# Reshaping a minibinder against a DUF4219 protein

The surface this binder covers is built mostly from helices, with aromatic and aliphatic side chains bordered by lysines and a loop carrying an aspartate. It belongs to a DUF4219 domain-containing protein from Hermanssonia centrifuga.

Target sequence: MFSSLIKADMITTFTGSNYAEWNISFKSACRIAHCWGVVAGTTTKPTTRAAKIAAWETNNDQGLGFLGVSVAPHLALLKADYKKPNALRTLNIFKKFYAGSKLQANKPLCAQLNKLLALKQDAVNAGVMISNQYEAFALLWVTLLQYSNVITLVLQSKDITTITGKQIIDALLQEESLCTTSAVAGDTPPFLC

Starting minibinder, 63 residues: SNNMNYKYRGEVTAEFEDEEEPKVLAFRAESKAKAERIAQQLSGFAVLLFDNIKSIEVEIEEL

Structure prediction before any mutation:
Amino acid sequence: MFSSLIKADMITTFTGSNYAEWNISFKSACRIAHCWGVVAGTTTKPTTRAAKIAAWETNNDQGLGFLGVSVAPHLALLKADYKKPNALRTLNIFKKFYAGSKLQANKPLCAQLNKLLALKQDAVNAGVMISNQYEAFALLWVTLLQYSNVITLVLQSKDITTITGKQIIDALLQEESLCTTSAVAGDTPPFLC
Amino acid sequence: SNNMNYKYRGEVTAEFEDEEEPKVLAFRAESKAKAERIAQQLSGFAVLLFDNIKSIEVEIEEL
């Protein structure tokens, strides 16, 4: 049984100034783990045979894991040097459009989520595939602490690997609606309630 | 919605330099290996999304 943490220790952390060293070690880890073809985009997801589809999905998940533990906060430098269509491009789109902006508690949630949906549509129009898993993981991390209870309930009731961004967005909007309804009874409403 | 036997709970906690409250994501998985893989993926996404990570800690426990 192989631990992805052991293979991740092979990968030099990307610091913004060591792309070549990081890239070599990242490729090596992906090749040892047999996921480089999926990460590089040269192995397409099969459309038949459940076992082959599951193997492809496992390799994609592993490549995302290696990327995630090895890339330093300077993702912008990586974008300039790494233009291949792959899972990394999807993460860069979410990072670019989420960078410097967590969801704000003092602004209407619906307007902020509509902005995120518009950014997703812009990426789709530009030919970038955004998987349900990538969207869900980005939303889990950028969601406001005030909605932590709602997020916890969603994660406890569902397999995190099958949760979609739409399910998270729907849950957040339902909670905002209930909060707004409760606030009508005489409080000065904040934008979120 | 599916009838899976979730034997493990994972928890990923991110602390931020600019913020006093950590962000905690908790999840369930049917095996330790899956819980470890999910925790690694969540940790990596946090590093990619945020420039101000102070620490990330992972806890996995059998239910």

All structures here are predicted, and every verdict on binding is computed from them, not measured. Each mutant is built on the best design so far, called the parent, and compared with it. Replacements are always in the binder, and the residues they touch are the target's.

## Ile38Trp/Gln41Arg/Gly44Ala/Phe45Leu

Q: In the binder's helix, Ile38 packs on target Ile160 and Thr161, Gln41 on Phe137, and Phe45 on Tyr134 and Phe137. Gly44 has no steady partner. Is predicted binding better or worse after these replacements?

A: Far worse, so the parent stays. The model cannot place this mutant reliably. Tryptophan may be too bulky at 38, but any of the four could contribute.

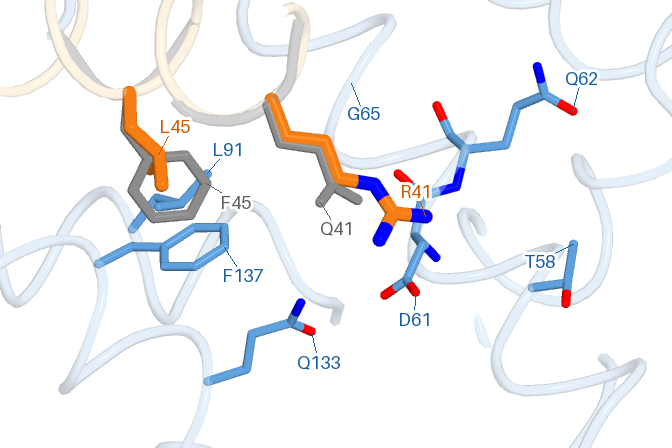
Phe45Leu and Gln41Arg on the parent's pose near target Leu91, Gln133 and Phe137, with old side chains gray, new ones orange and target residues blue. In every panel, a dashed line is a polar contact in that particular model; the text follows the consensus of the predictions, so the two can differ.

## Ala46Leu/Val47Tyr

Q: Further along the helix, Ala46 rests on target Trp141 and Val47 grazes Val71. Keep or toss, going by predicted binding?

A: Toss; it worsens sharply, and no dependable pose emerges. Both side chains grow, and leucine may not fit where alanine already meets the tryptophan ring.

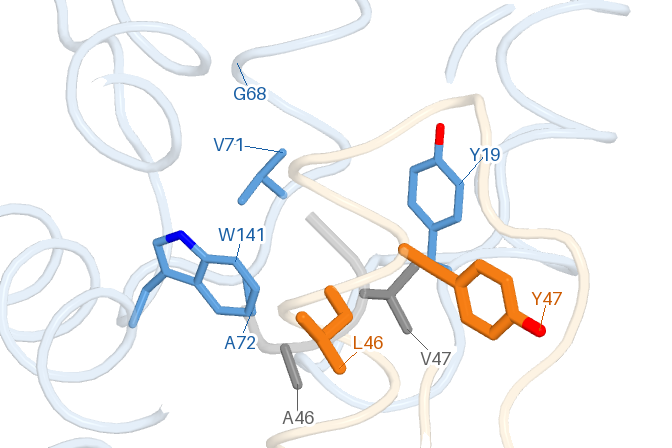
Val47Tyr and Ala46Leu near target Tyr19, Val71 and Trp141.

## Tyr6Phe/Gln41Arg/Phe50Gln

Q: Loop residue Tyr6 brushes target Lys158 and Asp159, helical Gln41 meets Phe137, and loop residue Phe50 lies against Lys102, Trp141 and Val142. With these replacements, would the modelled binder hold on more firmly?

A: No, far less firmly, and its placement is uncertain. Polar glutamine probably covers Trp141 and Val142 poorly. Arg41, now in two losing mutants, is also suspect.

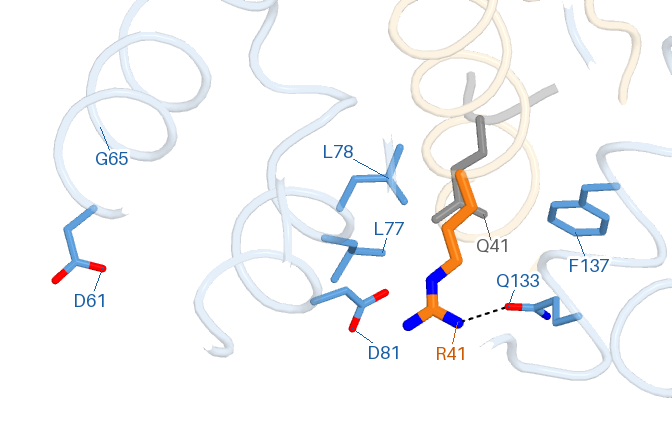
Gln41Arg near target Leu77, Gln133 and Phe137.

## Val12Leu/Ile38Met/Leu48Ile

Q: Val12, on the first strand, touches target Trp141. In the helix, Ile38 meets Ile160 and Thr161, while Leu48 packs on Leu67, Leu75 and Leu91 and makes a backbone hydrogen bond to Lys95. Should we expect better or worse binding?

A: Worse, apparently, with no trustworthy pose. All three positions remain hydrophobic, so side-chain shape may matter as well as greasiness.

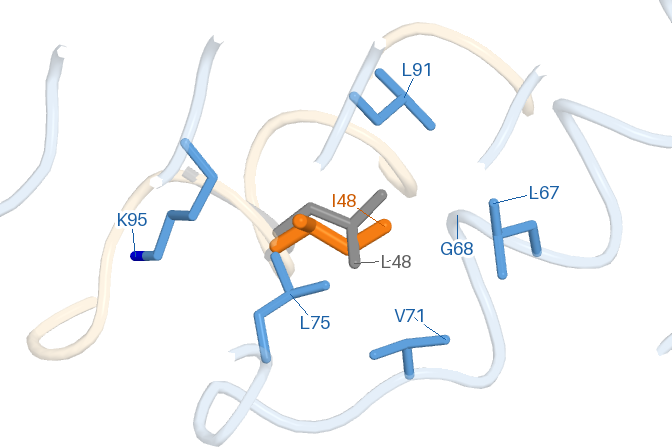
Leu48Ile on the parent's pose near target Leu67, Leu75, Leu91 and Lys95.

## Tyr6Trp/Glu21Gln/Gly44Ser/Leu48Phe

Q: In the loops, Tyr6 skims target Lys158 and Asp159, and Glu21 leans on Leu145. In the helix, Gly44 lacks a partner and Leu48 sits among Leu67, Leu75 and Leu91. Keep or toss, by the prediction?

A: Either; binding looks about the same, and the parent stays. The binder shifts, Trp6 grazes target Gln156, and the other three make no steady contact. The contacts do not explain why giving up the leucine cluster costs so little.

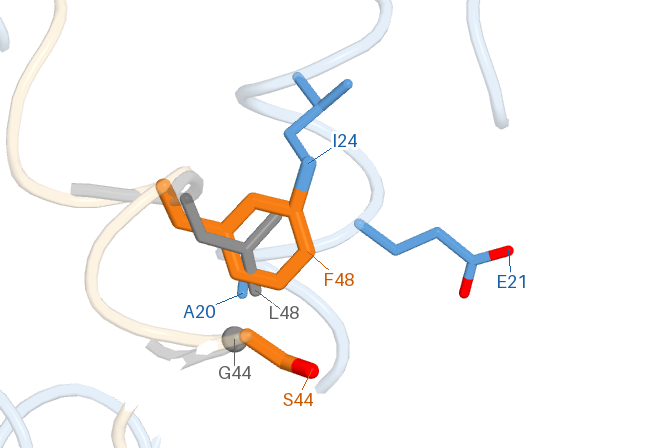
Leu48Phe and Gly44Ser, with the parent laid onto the new pose, near target Ala20, Glu21 and Ile24.

## Leu42Phe/Leu49Phe

Q: Helical Leu42 packs on target Phe137, Trp141 and Ile160, and its backbone hydrogen-bonds to Trp141. Leu49 covers Ala138 and Trp141. Would two phenylalanines be expected to grip more firmly?

A: No, less firmly, and the pose becomes unreliable. Rigid rings may fit around Trp141 less well than leucines do.

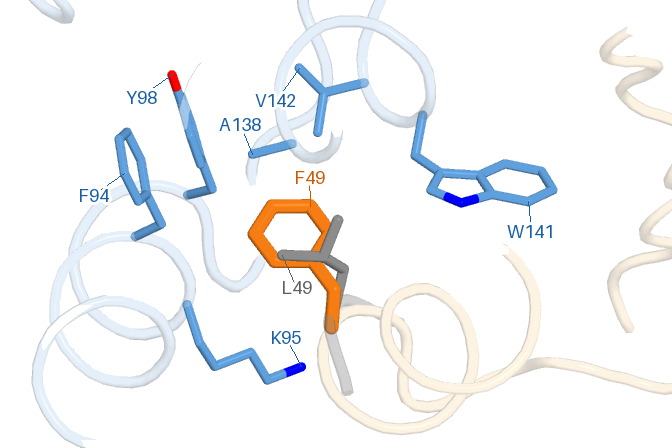
Leu49Phe on the parent's pose near target Tyr98, Ala138 and Trp141.

## Phe45Met/Ala46Gly

Q: Mid-helix, Phe45 lies on target Tyr134 and Phe137, and Ala46 on Trp141. Does predicted binding get better or worse?

A: Better, and this mutant becomes the parent. The pose shifts: Met45 keeps both partners and adds Ala138 and Trp141, which Gly46 only brushes. Binder Phe16 gains target Trp141 and Leu145, and binder Lys23 trades Trp141 for Leu144. Binder Glu19 loses its salt bridge to Lys102, and Leu25 leaves Leu140. A flexible methionine beside a glycine plausibly lets the helix settle around the tryptophan, though neither is tested alone.

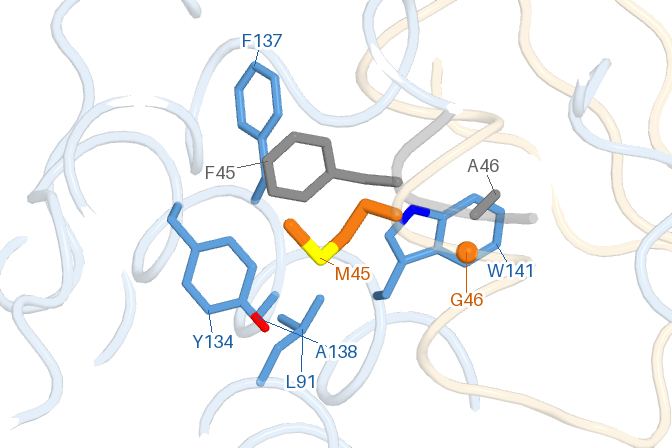
Phe45Met and Ala46Gly near target Tyr134, Phe137, Ala138 and Trp141.

## Phe16Ile/Ala26Leu/Gln41Tyr/Leu49Val

Q: On the strands, Phe16 covers target Trp141 and Leu145, and Ala26 grazes Leu155. In the helix, Gln41 meets Leu77 and Phe137, and Leu49 meets Tyr98, Ala138 and Trp141. Keep or toss, for modelled binding?

A: Toss; it falls steeply, leaving no credible pose. Two side chains on Trp141 shrink together, which may leave its ring poorly covered.

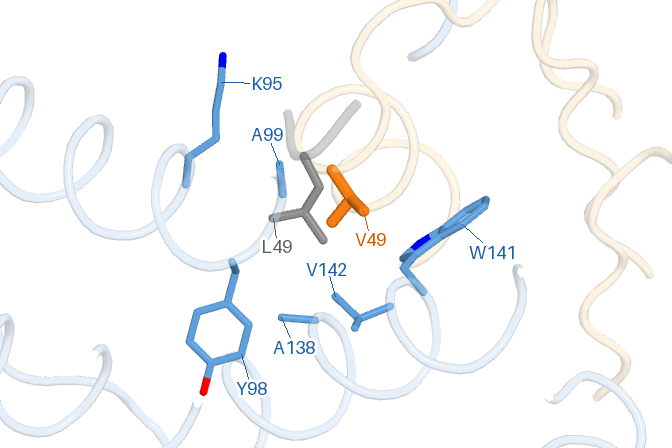
Leu49Val on the parent's pose near target Tyr98, Ala138 and Trp141.

## Ile38Thr/Leu42Ile/Ser43Ile

Q: Along the helix, Ile38 touches target Ile160 and Thr161, Leu42 packs on Phe137 with a backbone bond to Trp141, and Ser43 skims Gly16. Would this mutant be predicted to hold more firmly?

A: No, much less firmly, with no settled placement. All three new residues branch at the beta carbon, which can strain a helix, and threonine offers Ile160 less hydrophobic surface.

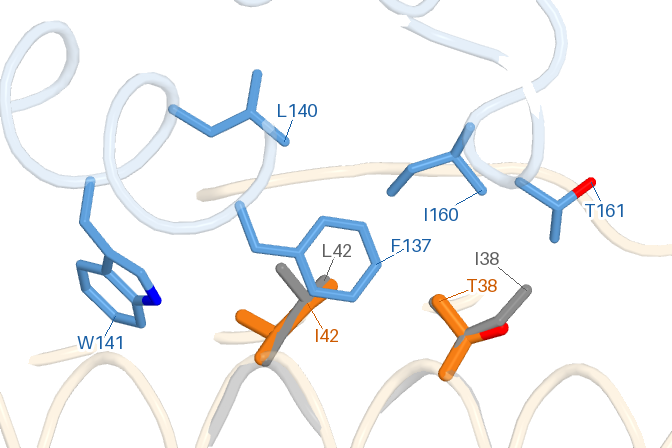
Leu42Ile and Ile38Thr on the parent's pose near target Phe137, Trp141 and Ile160.

## Val12Thr/Phe16Leu

Q: On the first strand, Val12 and Phe16 both touch target Trp141, and Phe16 also reaches Leu145. Is computed binding better or worse after the pair?

A: Far worse, and the model finds no convincing pose. Adding a hydroxyl at one position and removing a ring at the other probably weakens the packing on Trp141.

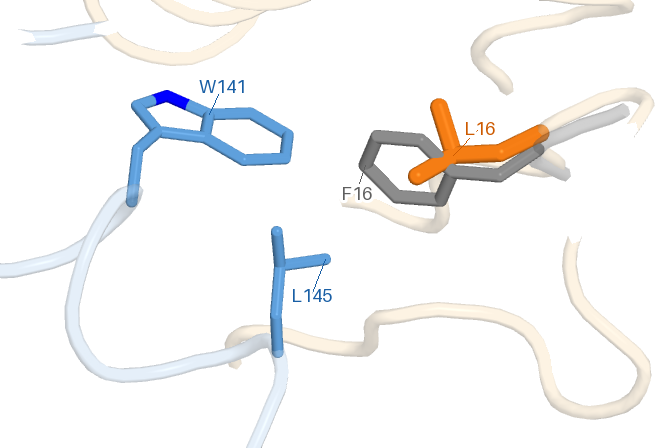
Phe16Leu on the parent's pose near target Trp141 and Leu145.

## Val24Phe/Val47Tyr/Leu48Val/Ile56Tyr

Q: Strand residue Val24 grazes target Leu144, and Ile56, on the third strand, grazes Gly16 and Ser17. Helical Val47 packs on target Phe14, Gly16 and Tyr19, and Leu48 on Leu75. Keep or toss, on the predictions?

A: Toss; binding worsens. The binder moves, so that Tyr47 and Val48 make backbone hydrogen bonds to target Lys102, Val48 meets Phe97, and Tyr56 meets Trp141. Phe24 still only grazes Leu144. Binder Phe16 and Leu49 both lose Trp141, which may outweigh the gains.

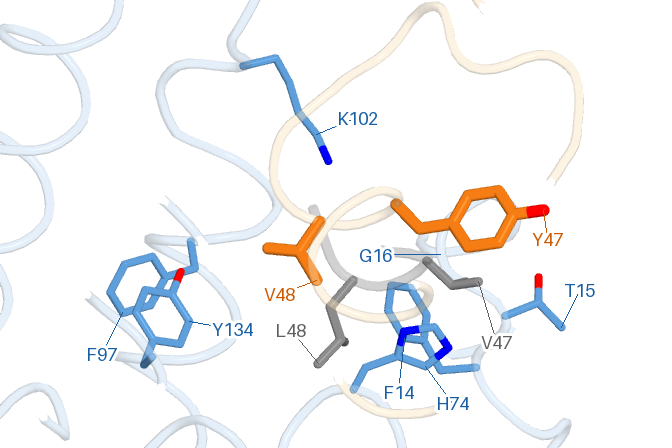
Leu48Val and Val47Tyr with target Phe14, Gly16, Phe97 and Lys102.

## Gln40Tyr/Leu42Val/Gly44Thr/Asn52Gln

Q: In the helix, Gln40 packs on target His74, Gly44 brushes it, and Leu42 lies on Phe137 with its backbone bonded to Trp141. Loop residue Asn52 skims Lys102. Would the modelled hold be firmer with these replacements?

A: No, far weaker. Yet Tyr40 adds target Thr15, Val42 adds packing on Trp141, and Thr44 reaches Phe14 and Leu75, while Gln52 changes little. The cost may lie elsewhere: binder Leu25 loses Trp141 and Leu144, and Leu49 loses Trp141.

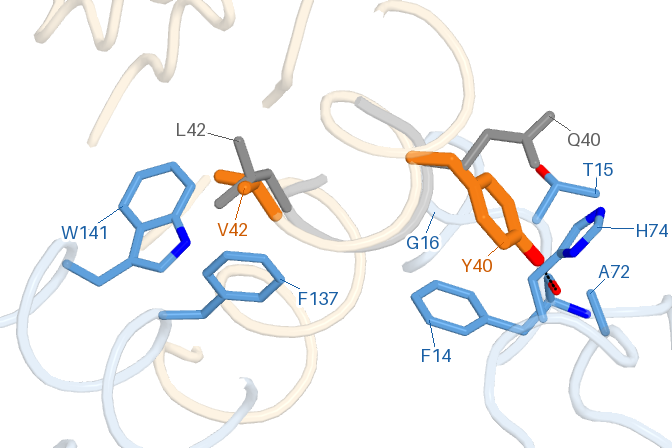
Gln40Tyr and Leu42Val near target Thr15, His74, Phe137 and Trp141.

## Val12Glu/Ala26Lys/Met45Phe/Ile56Phe

Q: On the strands, Val12 touches target Trp141, Ala26 brushes Leu155, and Ile56 brushes Gly16 and Ser17. Helical Met45 spans Tyr134, Phe137, Ala138 and Trp141. Better or worse, by the prediction?

A: Far worse, with no reliable pose. A charged glutamate against Trp141 is a likely liability, so this is no clean test of restoring Phe45.

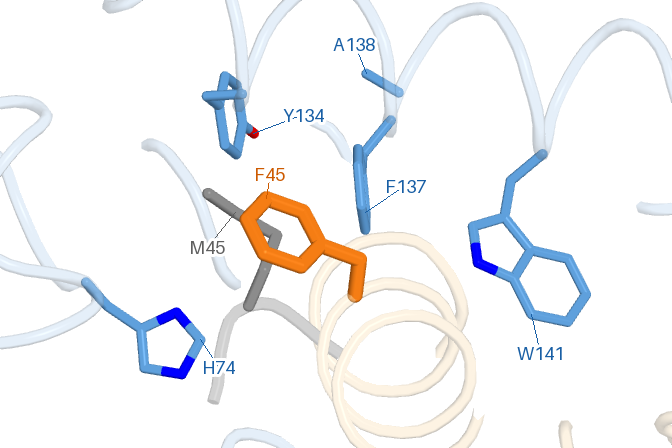
Met45Phe near target Tyr134, Phe137, Ala138 and Trp141.

## Lys23Ile/Gly46Trp

Q: Lys23, on the second strand, packs on target Leu144 and Leu145 and hydrogen-bonds to the Leu145 backbone. Helical Gly46 just reaches Trp141. Keep or toss, for expected binding?

A: Toss; it drops sharply, and the placement is unclear. Isoleucine cannot make lysine's side-chain hydrogen bond, and tryptophan may crowd Trp141, as Leu46 may have done earlier.

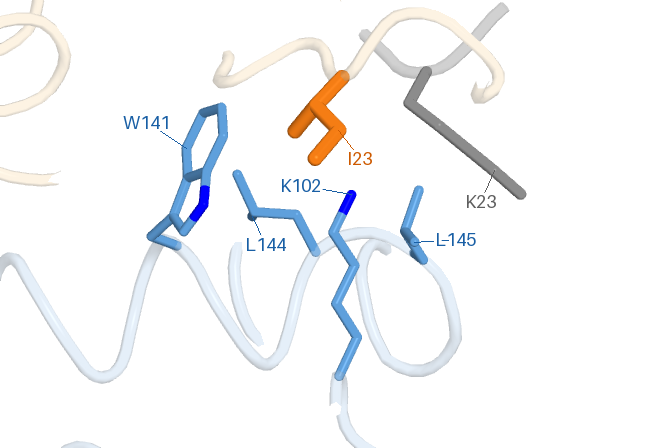
Lys23Ile near target Trp141, Leu144 and Leu145.

## Asn3Pro/Ser43Ala/Val58Leu

Q: Neither Asn3, in the N-terminal loop, nor Val58, on the third strand, has a steady partner. Helical Ser43 grazes target Gly16. Would this mutant be predicted to hold more firmly?

A: Yes, more firmly, and it becomes the parent. In a shifted pose, Pro3 packs on target Ser157, Lys158 and Asp159, binder Met4 gains Gln156, and Ile56 gains Trp141. Ala43 and Leu58 make no steady contact. Proline may stiffen the loop while alanine steadies the helix, but their shares cannot be separated.

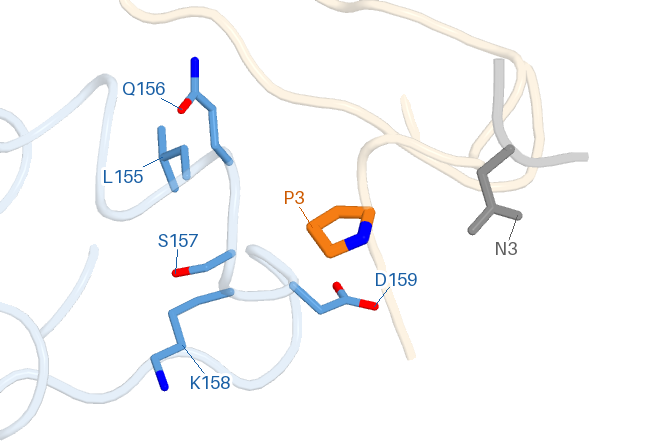
Asn3Pro, with the parent laid onto the new pose, near target Ser157, Lys158 and Asp159.

## Tyr6Phe/Ala14Leu/Gln41Glu/Gly44Ala

Q: Loop residue Tyr6 now packs on and hydrogen-bonds to target Asp159. Strand residue Ala14 touches Trp141, helical Gln41 touches Phe137, and Gly44 has no steady partner. Is predicted binding better or worse?

A: Better, giving a new parent. The pose shifts again. Phe6 keeps the packing on Asp159 without the bond, Leu14 stays on Trp141, Glu41 adds Leu75, and Ala44 meets target Phe14 and Leu75. Binder Lys23, Leu25 and Ala43 gain Trp141, Leu140 and Phe14 respectively, though several contacts with Leu145 go. Fuller hydrophobic packing is a plausible cause. Phe6 and Ala44 each appeared in an earlier losing mutant, so a group's result need not apply to each member.

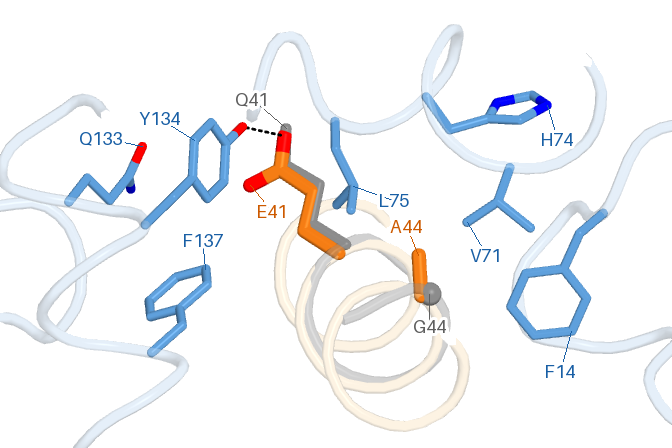
Gln41Glu and Gly44Ala, with the parent laid onto the new pose, near target Phe14, Leu75 and Phe137.

## Met4Leu/Pro22Leu

Q: In the loops, Met4 packs on target Gln156 and Pro22 skims Leu145. Keep or toss, by modelled binding?

A: Either; it is essentially unchanged, so the parent stays. Leu4 only brushes Gln156, Leu22 has no steady partner, and binder Val47 gains Val71. These peripheral contacts seem to matter little.

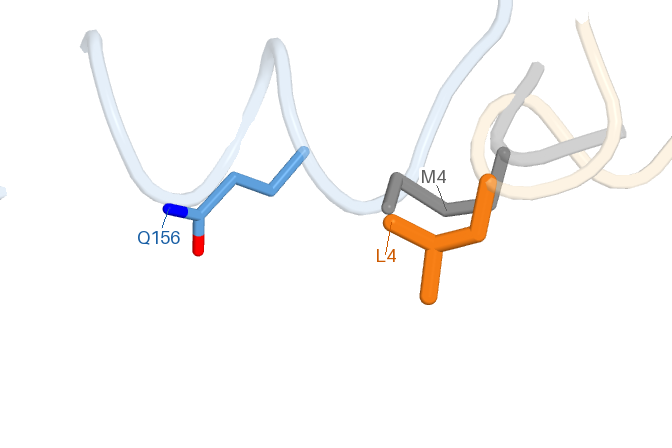
Met4Leu beside target Gln156.

## What this target wants

The best design carries Phe45Met/Ala46Gly, Asn3Pro/Ser43Ala/Val58Leu and Tyr6Phe/Ala14Leu/Gln41Glu/Gly44Ala. It is predicted to bind far better than the start, with a confidently modelled interface.

Final sequence: SNPMNFKYRGEVTLEFEDEEEPKVLAFRAESKAKAERIAQELAAMGVLLFDNIKSIELEIEEL

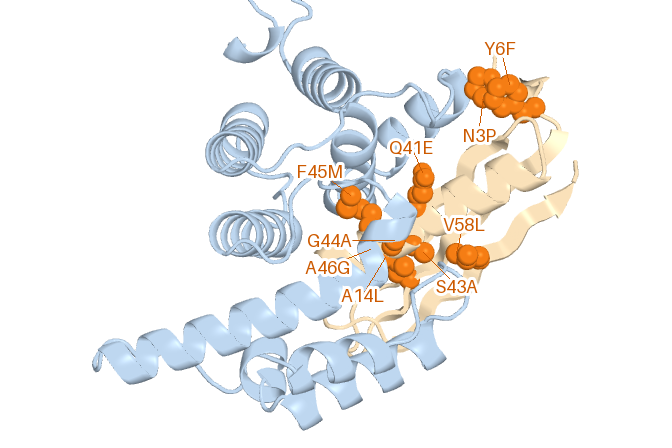
The final complex, with the target pale blue, the binder pale orange and side chains that differ from the start as orange spheres.

Above all, the predictions favor enclosing target Trp141. Binder Val12, Leu14, Leu25, Met45, Leu49 and Phe50 supply hydrophobic cover, joined by the long side chain of Lys23 and a backbone hydrogen bond from Leu42. Flexible methionine at 45 paired with glycine at 46 suits this spot.

On the neighboring patch, the models favor small alanines at binder positions 43 and 44 against target Phe14, with Val47 and Ile56 on Phe14 and Tyr19, Leu48 on Leu67 and Val71, and Glu41 along Leu75 and Phe137. At the target's loop, binder Phe27 and Ile38 cover Ile160, while Pro3 and Phe6 rest on the stretch from Ser157 to Asp159.

The predictions disfavor mutants with bulk at binder position 46, polar residues at 12 or 50, smaller side chains at 16, arginine or tyrosine at 41, or any of the replacements tried at 38, 42 and 49. Because all came in groups, these are cautions and not isolated effects. Above all, avoid gaining contacts at the rim at the expense of packing on target Trp141.